Minibinder variants against ribosomal silencing factor RsfS

The target is ribosomal silencing factor RsfS from Pseudomonadota.

Target sequence: MQAENLVKIVQDVLEERKGQRITTLDVQGKTSFTDYMVLVTGTSDRHLKSLCDYVSEKVKESGFKPLGREGDLGSDWILLDLGDVIVHAMTAQAREFYQLEKLWSVDRPKEIEQATA

Starting binder sequence: HLTKKQVKELVQQFKGLAVLFSMTFKVKMKIIARANGGSEEFIKEINAATDKITKEFAKDVEKNGKTYEEMQELFDKYLDKLNELKAKVKEALQ

Computed backbone of the complex, before any changes:
Amino acid sequence: MQAENLVKIVQDVLEERKGQRITTLDVQGKTSFTDYMVLVTGTSDRHLKSLCDYVSEKVKESGFKPLGREGDLGSDWILLDLGDVIVHAMTAQAREFYQLEKLWSVDRPKEIEQATA
Amino acid sequence: HLTKKQVKELVQQFKGLAVLFSMTFKVKMKIIARANGGSEEFIKEINAATDKITKEFAKDVEKNGKTYEEMQELFDKYLDKLNELKAKVKEALQ
Repeated sequence: MQAENLVKIVQDVLEERKGQRITTLDVQGKTSFTDYMVLVTGTSDRHLKSLCDYVSEKVKESGFKPLGREGDLGSDWILLDLGDVIVHAMTAQAREFYQLEKLWSVDRPKEIEQATA
Repeated sequence: HLTKKQVKELVQQFKGLAVLFSMTFKVKMKIIARANGGSEEFIKEINAATDKITKEFAKDVEKNGKTYEEMQELFDKYLDKLNELKAKVKEALQ
């Protein structure tokens, strides 16, 4: 399965299951260990787990086996490893603490473009 | 020319990127290690090395990052160190 098709499946499931602020980072060429990171915010630790469980089930239905997961109930940040795609499910508090809302691109932030103009 | 506020915000964004990449790296290395007979002690060593590299970057970017280009250069070197650690992990598991 191509990574872009896997991203599409992940995005669709996360939207269907009410994941918030779904952001996809294209990290191809920056590292050798993944191609895409999909960030999503959930409302509770139970919602984070539910989002990851639904993604896992949907990709399995499409013939893909998830490689692993870090985090469970009680976690404010769960990682789901799908190989070329990593899903980062976070509470709003965890996401704000690391200022991850501004990471929808690993390229130059828009604020810098204004500062240099 | 960046304002002091803009420099501070960029530093925090690069620190956030480093956290994101470090956590991704740890998950990936744990999977690789377990698939290739690595011990839980070995996984702890990888995590510690990853944390050390990530903390060094956080200090470097806060101290030495004054422009976007300088911060990007420091971040690229950070990613190079993660890629080097990955190579060492794979060699150790052979």

All structures and outcomes here are computed predictions rather than measurements, and real binding may differ.

1. The first design changes V to L at position 27, in the binder's first helix, where valine touches target E70 and L79. The predicted effect is a tighter hold on the target. Leucine keeps target L79 and trades E70 for R69 and D81, so its extra length probably covers these strands better. This becomes the working design.

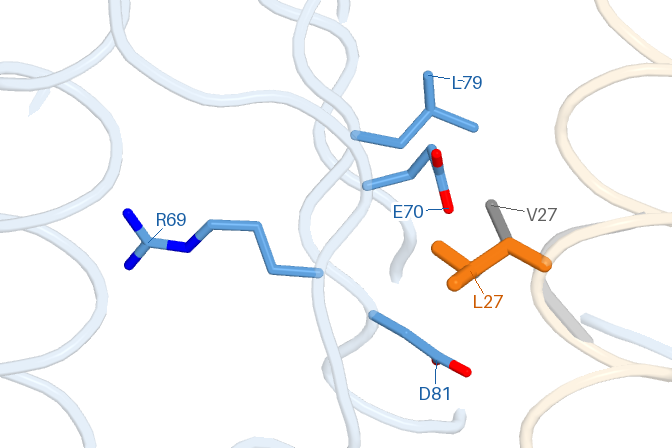
V to L at position 27, with the old side chain gray, the new one orange, and target R69, E70, L79 and D81 blue. Each close-up shows one of several predicted models, with close polar atoms joined by dashes; a bond that most other predictions lack is treated as absent in the text.

2. Y to R at position 68, in the binder's third helix, replaces a tyrosine that grazes target V106 and D107. The bottom line is essentially unaffected predicted binding. Arginine lies along target D107, R108 and P109 and hydrogen-bonds to the D107 backbone, but these contacts bring no evident benefit. The working design keeps tyrosine.

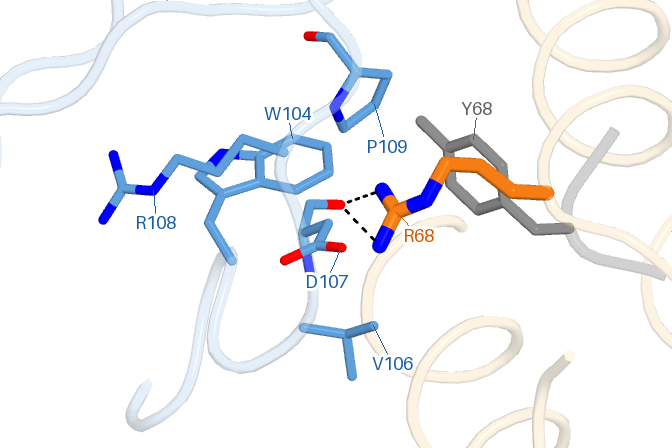
Y to R at position 68, beside target V106, D107, R108 and P109.

3. F to R at position 25 removes a first-helix ring that rests against target F33. Should this mutation be made, recognition of the target is expected to deteriorate sharply. The binder shifts, and arginine hydrogen-bonds to the backbone of target A115 instead. A charged side chain is probably a poor substitute for aromatic packing.

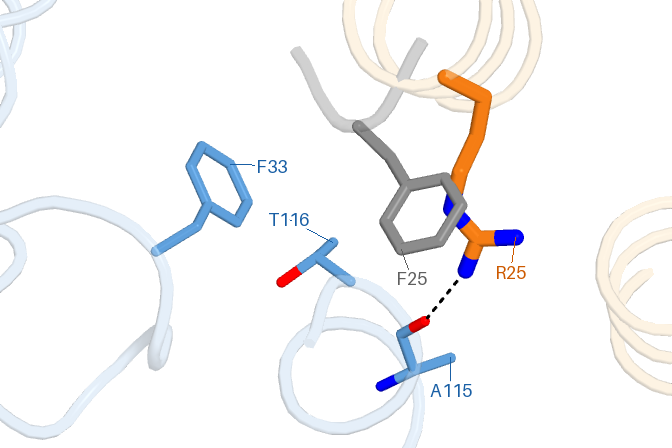
F to R at position 25, with target F33, A115 and T116.

4. V takes the place of L at position 20, a first-helix site surrounded by target M37, L39, W77, H88 and L100. The variant is predicted to perform on par with the working design. Valine retains target W77, H88 and L100, which apparently suffices, and leucine stays.

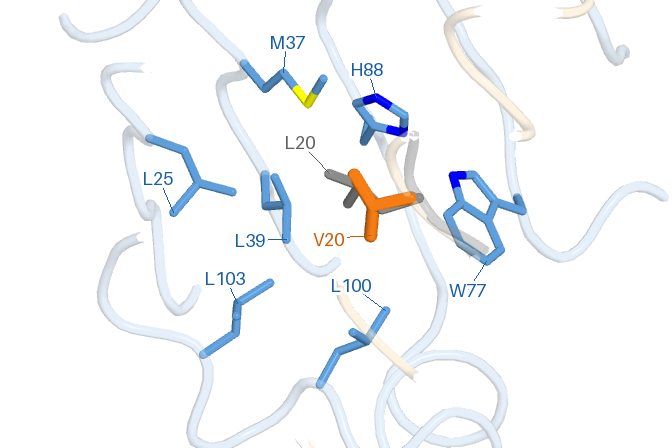
L to V at position 20, among target M37, L39, W77, H88 and L100.

5. L to F at position 20 puts a ring where leucine meets that same largely hydrophobic pocket. The modelled hold on the target is looser. Phenylalanine gains target M90 but loses M37, and binder Q12 parts from target Q99. The ring may be too bulky to sit as leucine does.

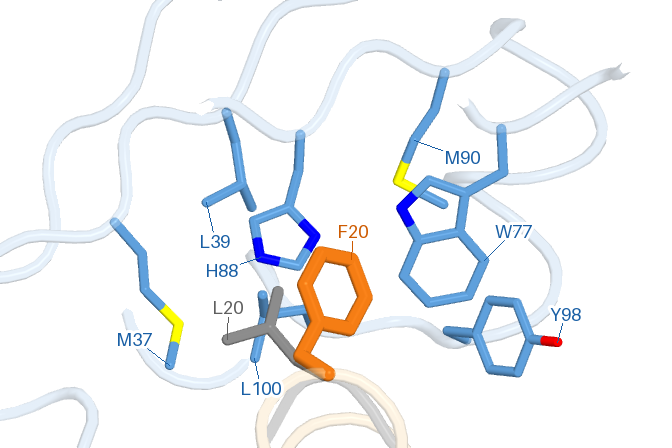
L to F at position 20, among target M37, W77, H88 and M90.

6. T to Q at position 24 alters a first-helix threonine that touches target F33, M37 and I86 and hydrogen-bonds to H88. The bottom line is much poorer predicted binding. Glutamine keeps the packing and adds target T34, but loses the bond to H88. Its longer side chain probably cannot place a polar group where the hydroxyl sits.

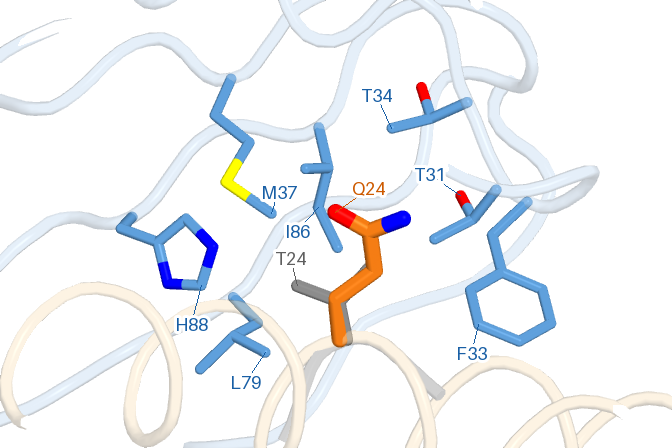
T to Q at position 24, near target F33, T34, M37, I86 and H88.

7. T to V at position 24 preserves the side chain's shape but swaps the hydroxyl bonded to target H88 for a methyl. With this mutation, recognition is expected to deteriorate severely. The binder shifts, and valine touches only target F33. Because the size hardly changes, the result points to the hydrogen bond as an anchor.

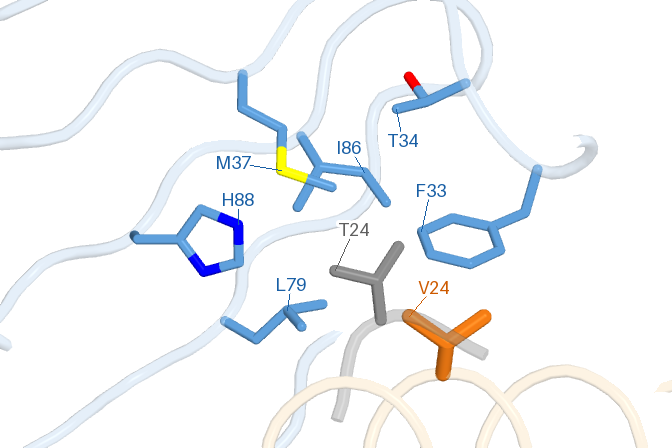
T to V at position 24, near target F33, M37, I86 and H88.

8. M to R at position 23 replaces a first-helix methionine lying against target W77 and L79. The variant is predicted to outperform the working design, and it is carried forward. Arginine keeps both neighbors, while binder N83 gains contact with target T31 and a hydrogen bond to the K30 backbone. The positive charge may suit nearby target E70, though the unchanged local contacts do not establish this.

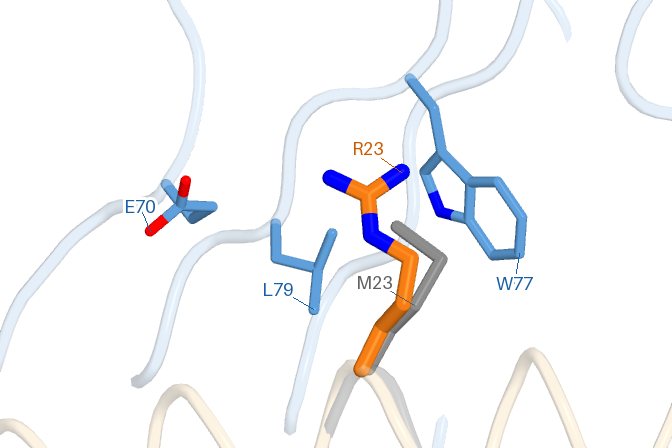
M to R at position 23, beside target E70, W77 and L79.

9. T to L at position 24 puts a larger, nonpolar residue where threonine meets target F33, M37, I86 and H88. The predicted hold is far looser. Leucine adds target L79 but cannot hydrogen-bond to H88. The binder shifts, and its L20 leaves target M37 and L39. Added hydrophobic surface seems unable to replace the hydroxyl.

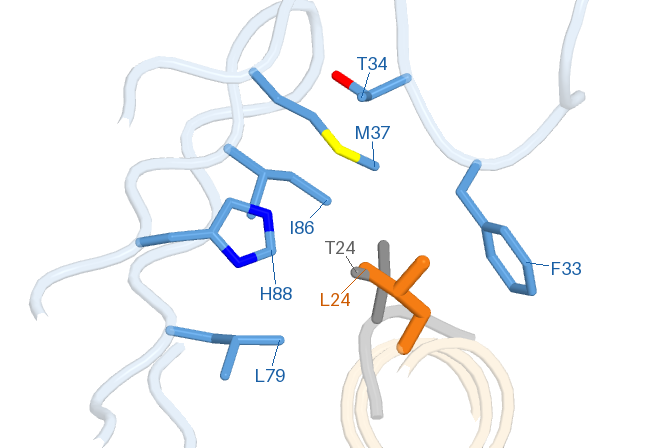
T to L at position 24, near target F33, M37, L79, I86 and H88.

10. L to Y at position 20 replaces a leucine that now contacts target M37, L39, W77 and H88. The net result is poorer predicted binding. Tyrosine reaches target M90 and L100 but, like phenylalanine, loses M37. Since valine gives up that contact without penalty, ring bulk is the likelier problem.

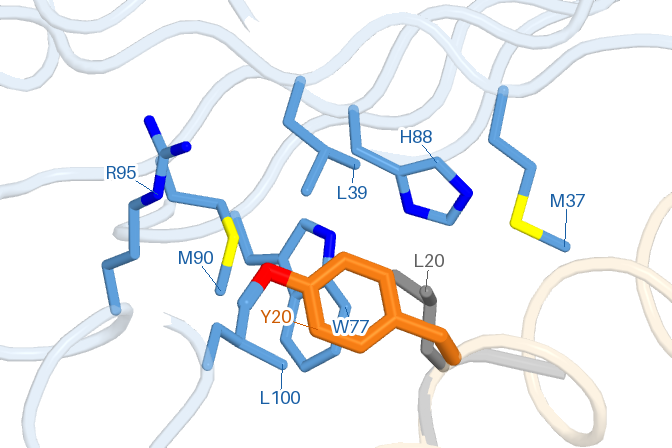
L to Y at position 20, among target M37, W77, H88, M90 and L100.

11. D to F at position 76, in the third helix, removes an aspartate that forms a salt bridge with target K30. Should this mutation be made, recognition is expected to deteriorate greatly. Phenylalanine meets target W104 in a shifted arrangement, and binder V19 loses target W77 and Y98. Either the lost charge pair or a competing hydrophobic contact could be responsible.

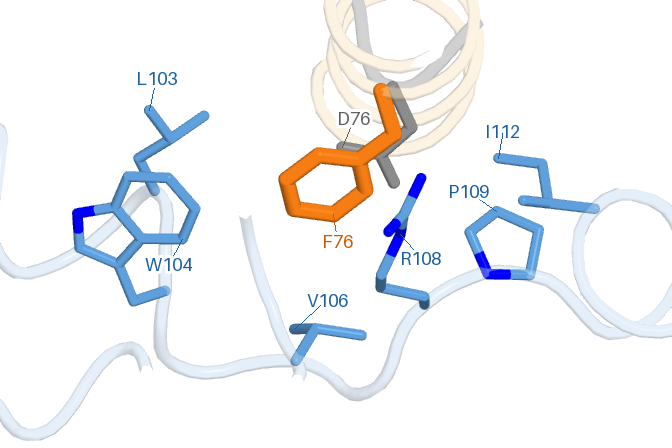
D to F at position 76, with the old binder laid onto the new pose, near target L103, W104 and V106.

12. K to Y at position 28 replaces a first-helix lysine that forms a salt bridge with target D81, hydrogen-bonds to the F33 and G83 backbones, and lies against F33 and I86. The variant is predicted to perform worse than the working design. Tyrosine retains only the packing with target F33, probably because it lacks the charged tip that ties this polar network together.

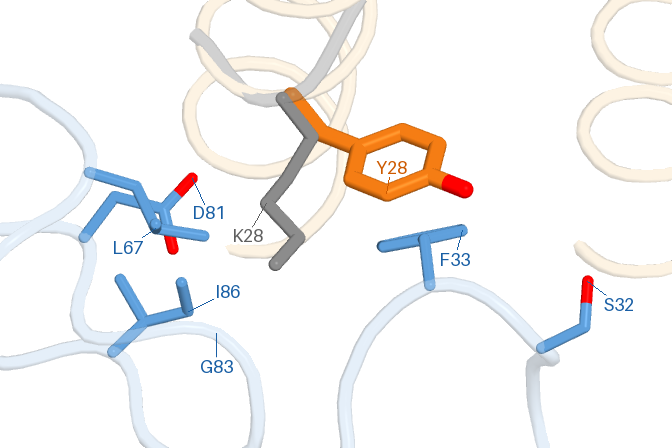
K to Y at position 28, with target F33, D81, G83 and I86.

13. F to Y at position 21 adds a hydroxyl to a first-helix ring touching target V27, T31, F33 and M37. The modelled hold is neither appreciably tighter nor looser. Tyrosine keeps all of these but F33, and the salt bridge from binder D76 to target K30 also lapses. The site seems to accept either ring, and phenylalanine stays.

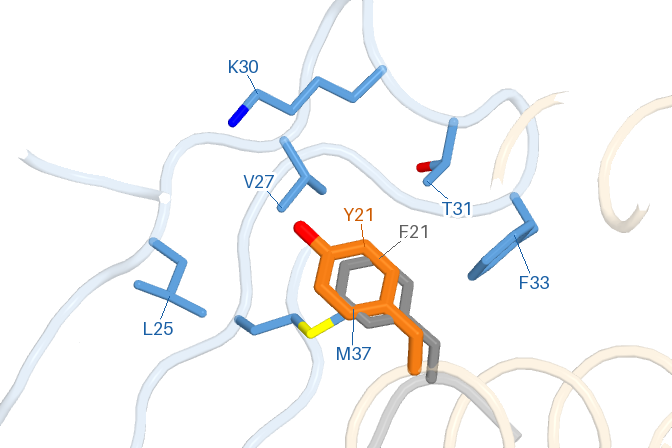
F to Y at position 21, among target V27, T31, F33 and M37.

14. L to A at position 17 trims a first-helix leucine that contacts target L103. On balance, predicted binding is about the same. Alanine touches target W104 instead, suggesting that a large side chain is unnecessary beside this loop. The working design is unchanged.

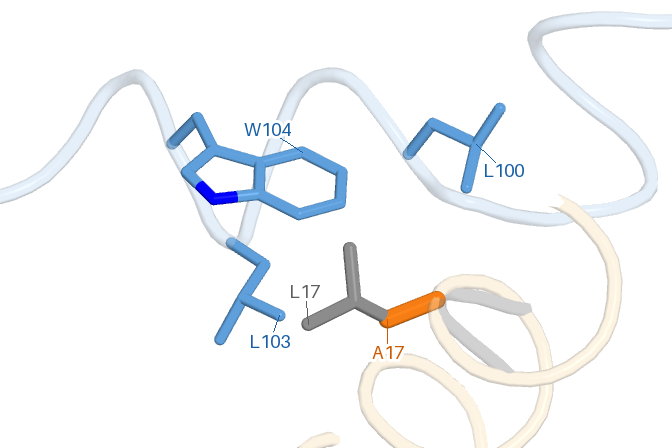
L to A at position 17, beside target L100, L103 and W104.

15. R to Y at position 23 replaces the arginine resting on target W77 and L79. With this mutation, recognition is expected to deteriorate. Tyrosine touches both residues and target E70, while binder N83 loses its hydrogen bond to the target K30 backbone. As methionine also ranks below arginine, positive charge near E70 plausibly matters.

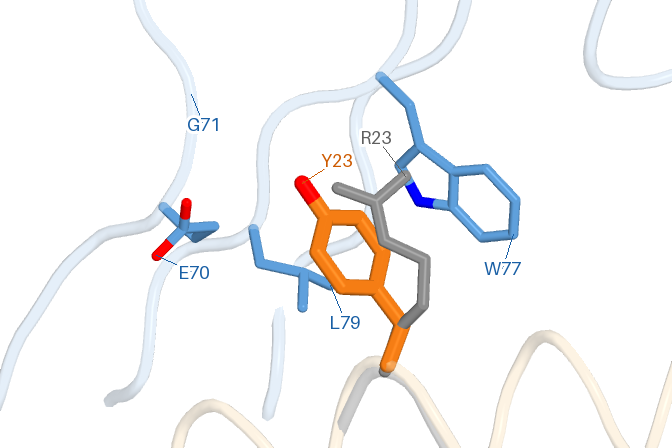
R to Y at position 23, beside target E70, W77 and L79.

16. K to A at position 86 shortens a third-helix lysine that touches target S32 and hydrogen-bonds to its backbone. The variant is predicted to perform better than the working design, and it is kept. Alanine only brushes S32. Binder L20 regains target L100, while binder F21 and L79 lose target F33 and K30, respectively. These contacts do not clearly explain the gain.

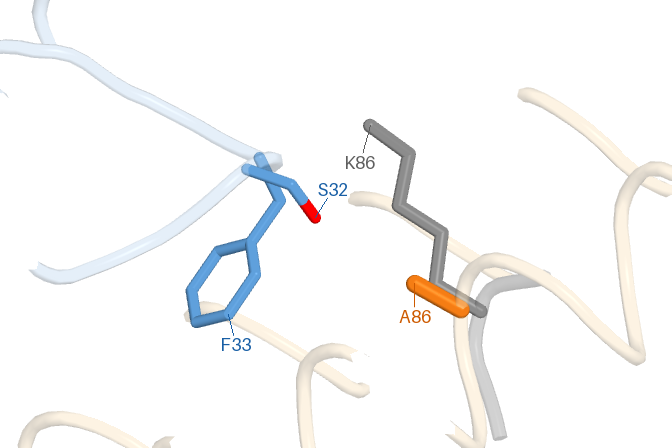
K to A at position 86, beside target S32 and F33.

The best design overall combines V to L at position 27, M to R at position 23 and K to A at position 86. It ranks far above the start in predicted binding, and its interface is modelled with confidence.

Final binder sequence: HLTKKQVKELVQQFKGLAVLFSRTFKLKMKIIARANGGSEEFIKEINAATDKITKEFAKDVEKNGKTYEEMQELFDKYLDKLNELAAKVKEALQ

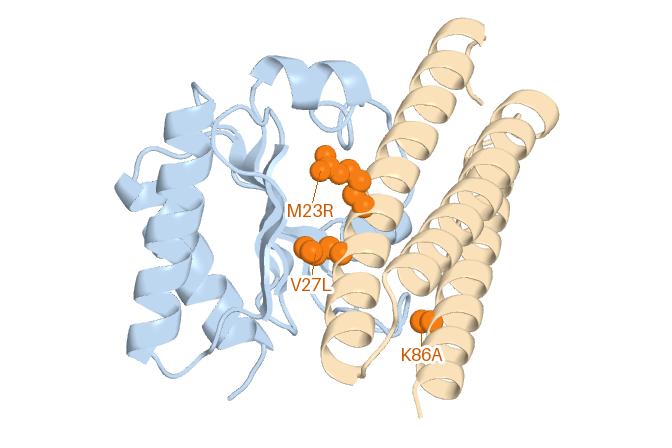
The final complex, with the target pale blue, the binder pale orange and the side chains that differ from the start as orange spheres.

The predictions favor a binder whose first helix covers the target's strands and F33 loop, combining hydrophobic packing with precisely placed polar groups. Binder T24 supplies a hydroxyl for target H88, and glutamine, valine and leucine all fare far worse there. Binder F25 offers a ring to target F33, and binder K28 a positive charge to target D81. Leucine is preferred over valine at binder position 27, and arginine is preferred at 23, where it forms a salt bridge with target E70 in the final model. Binder position 20 suits leucine or valine, while 17 tolerates alanine and 21 tyrosine.

On the binder's third helix, the predictions favor aspartate over phenylalanine at 76 and alanine over lysine at 86, with tyrosine and arginine about equal at 68. They argue against aromatic rings at binder positions 20, 23 and 28, against arginine at 25, and against giving up the threonine at 24.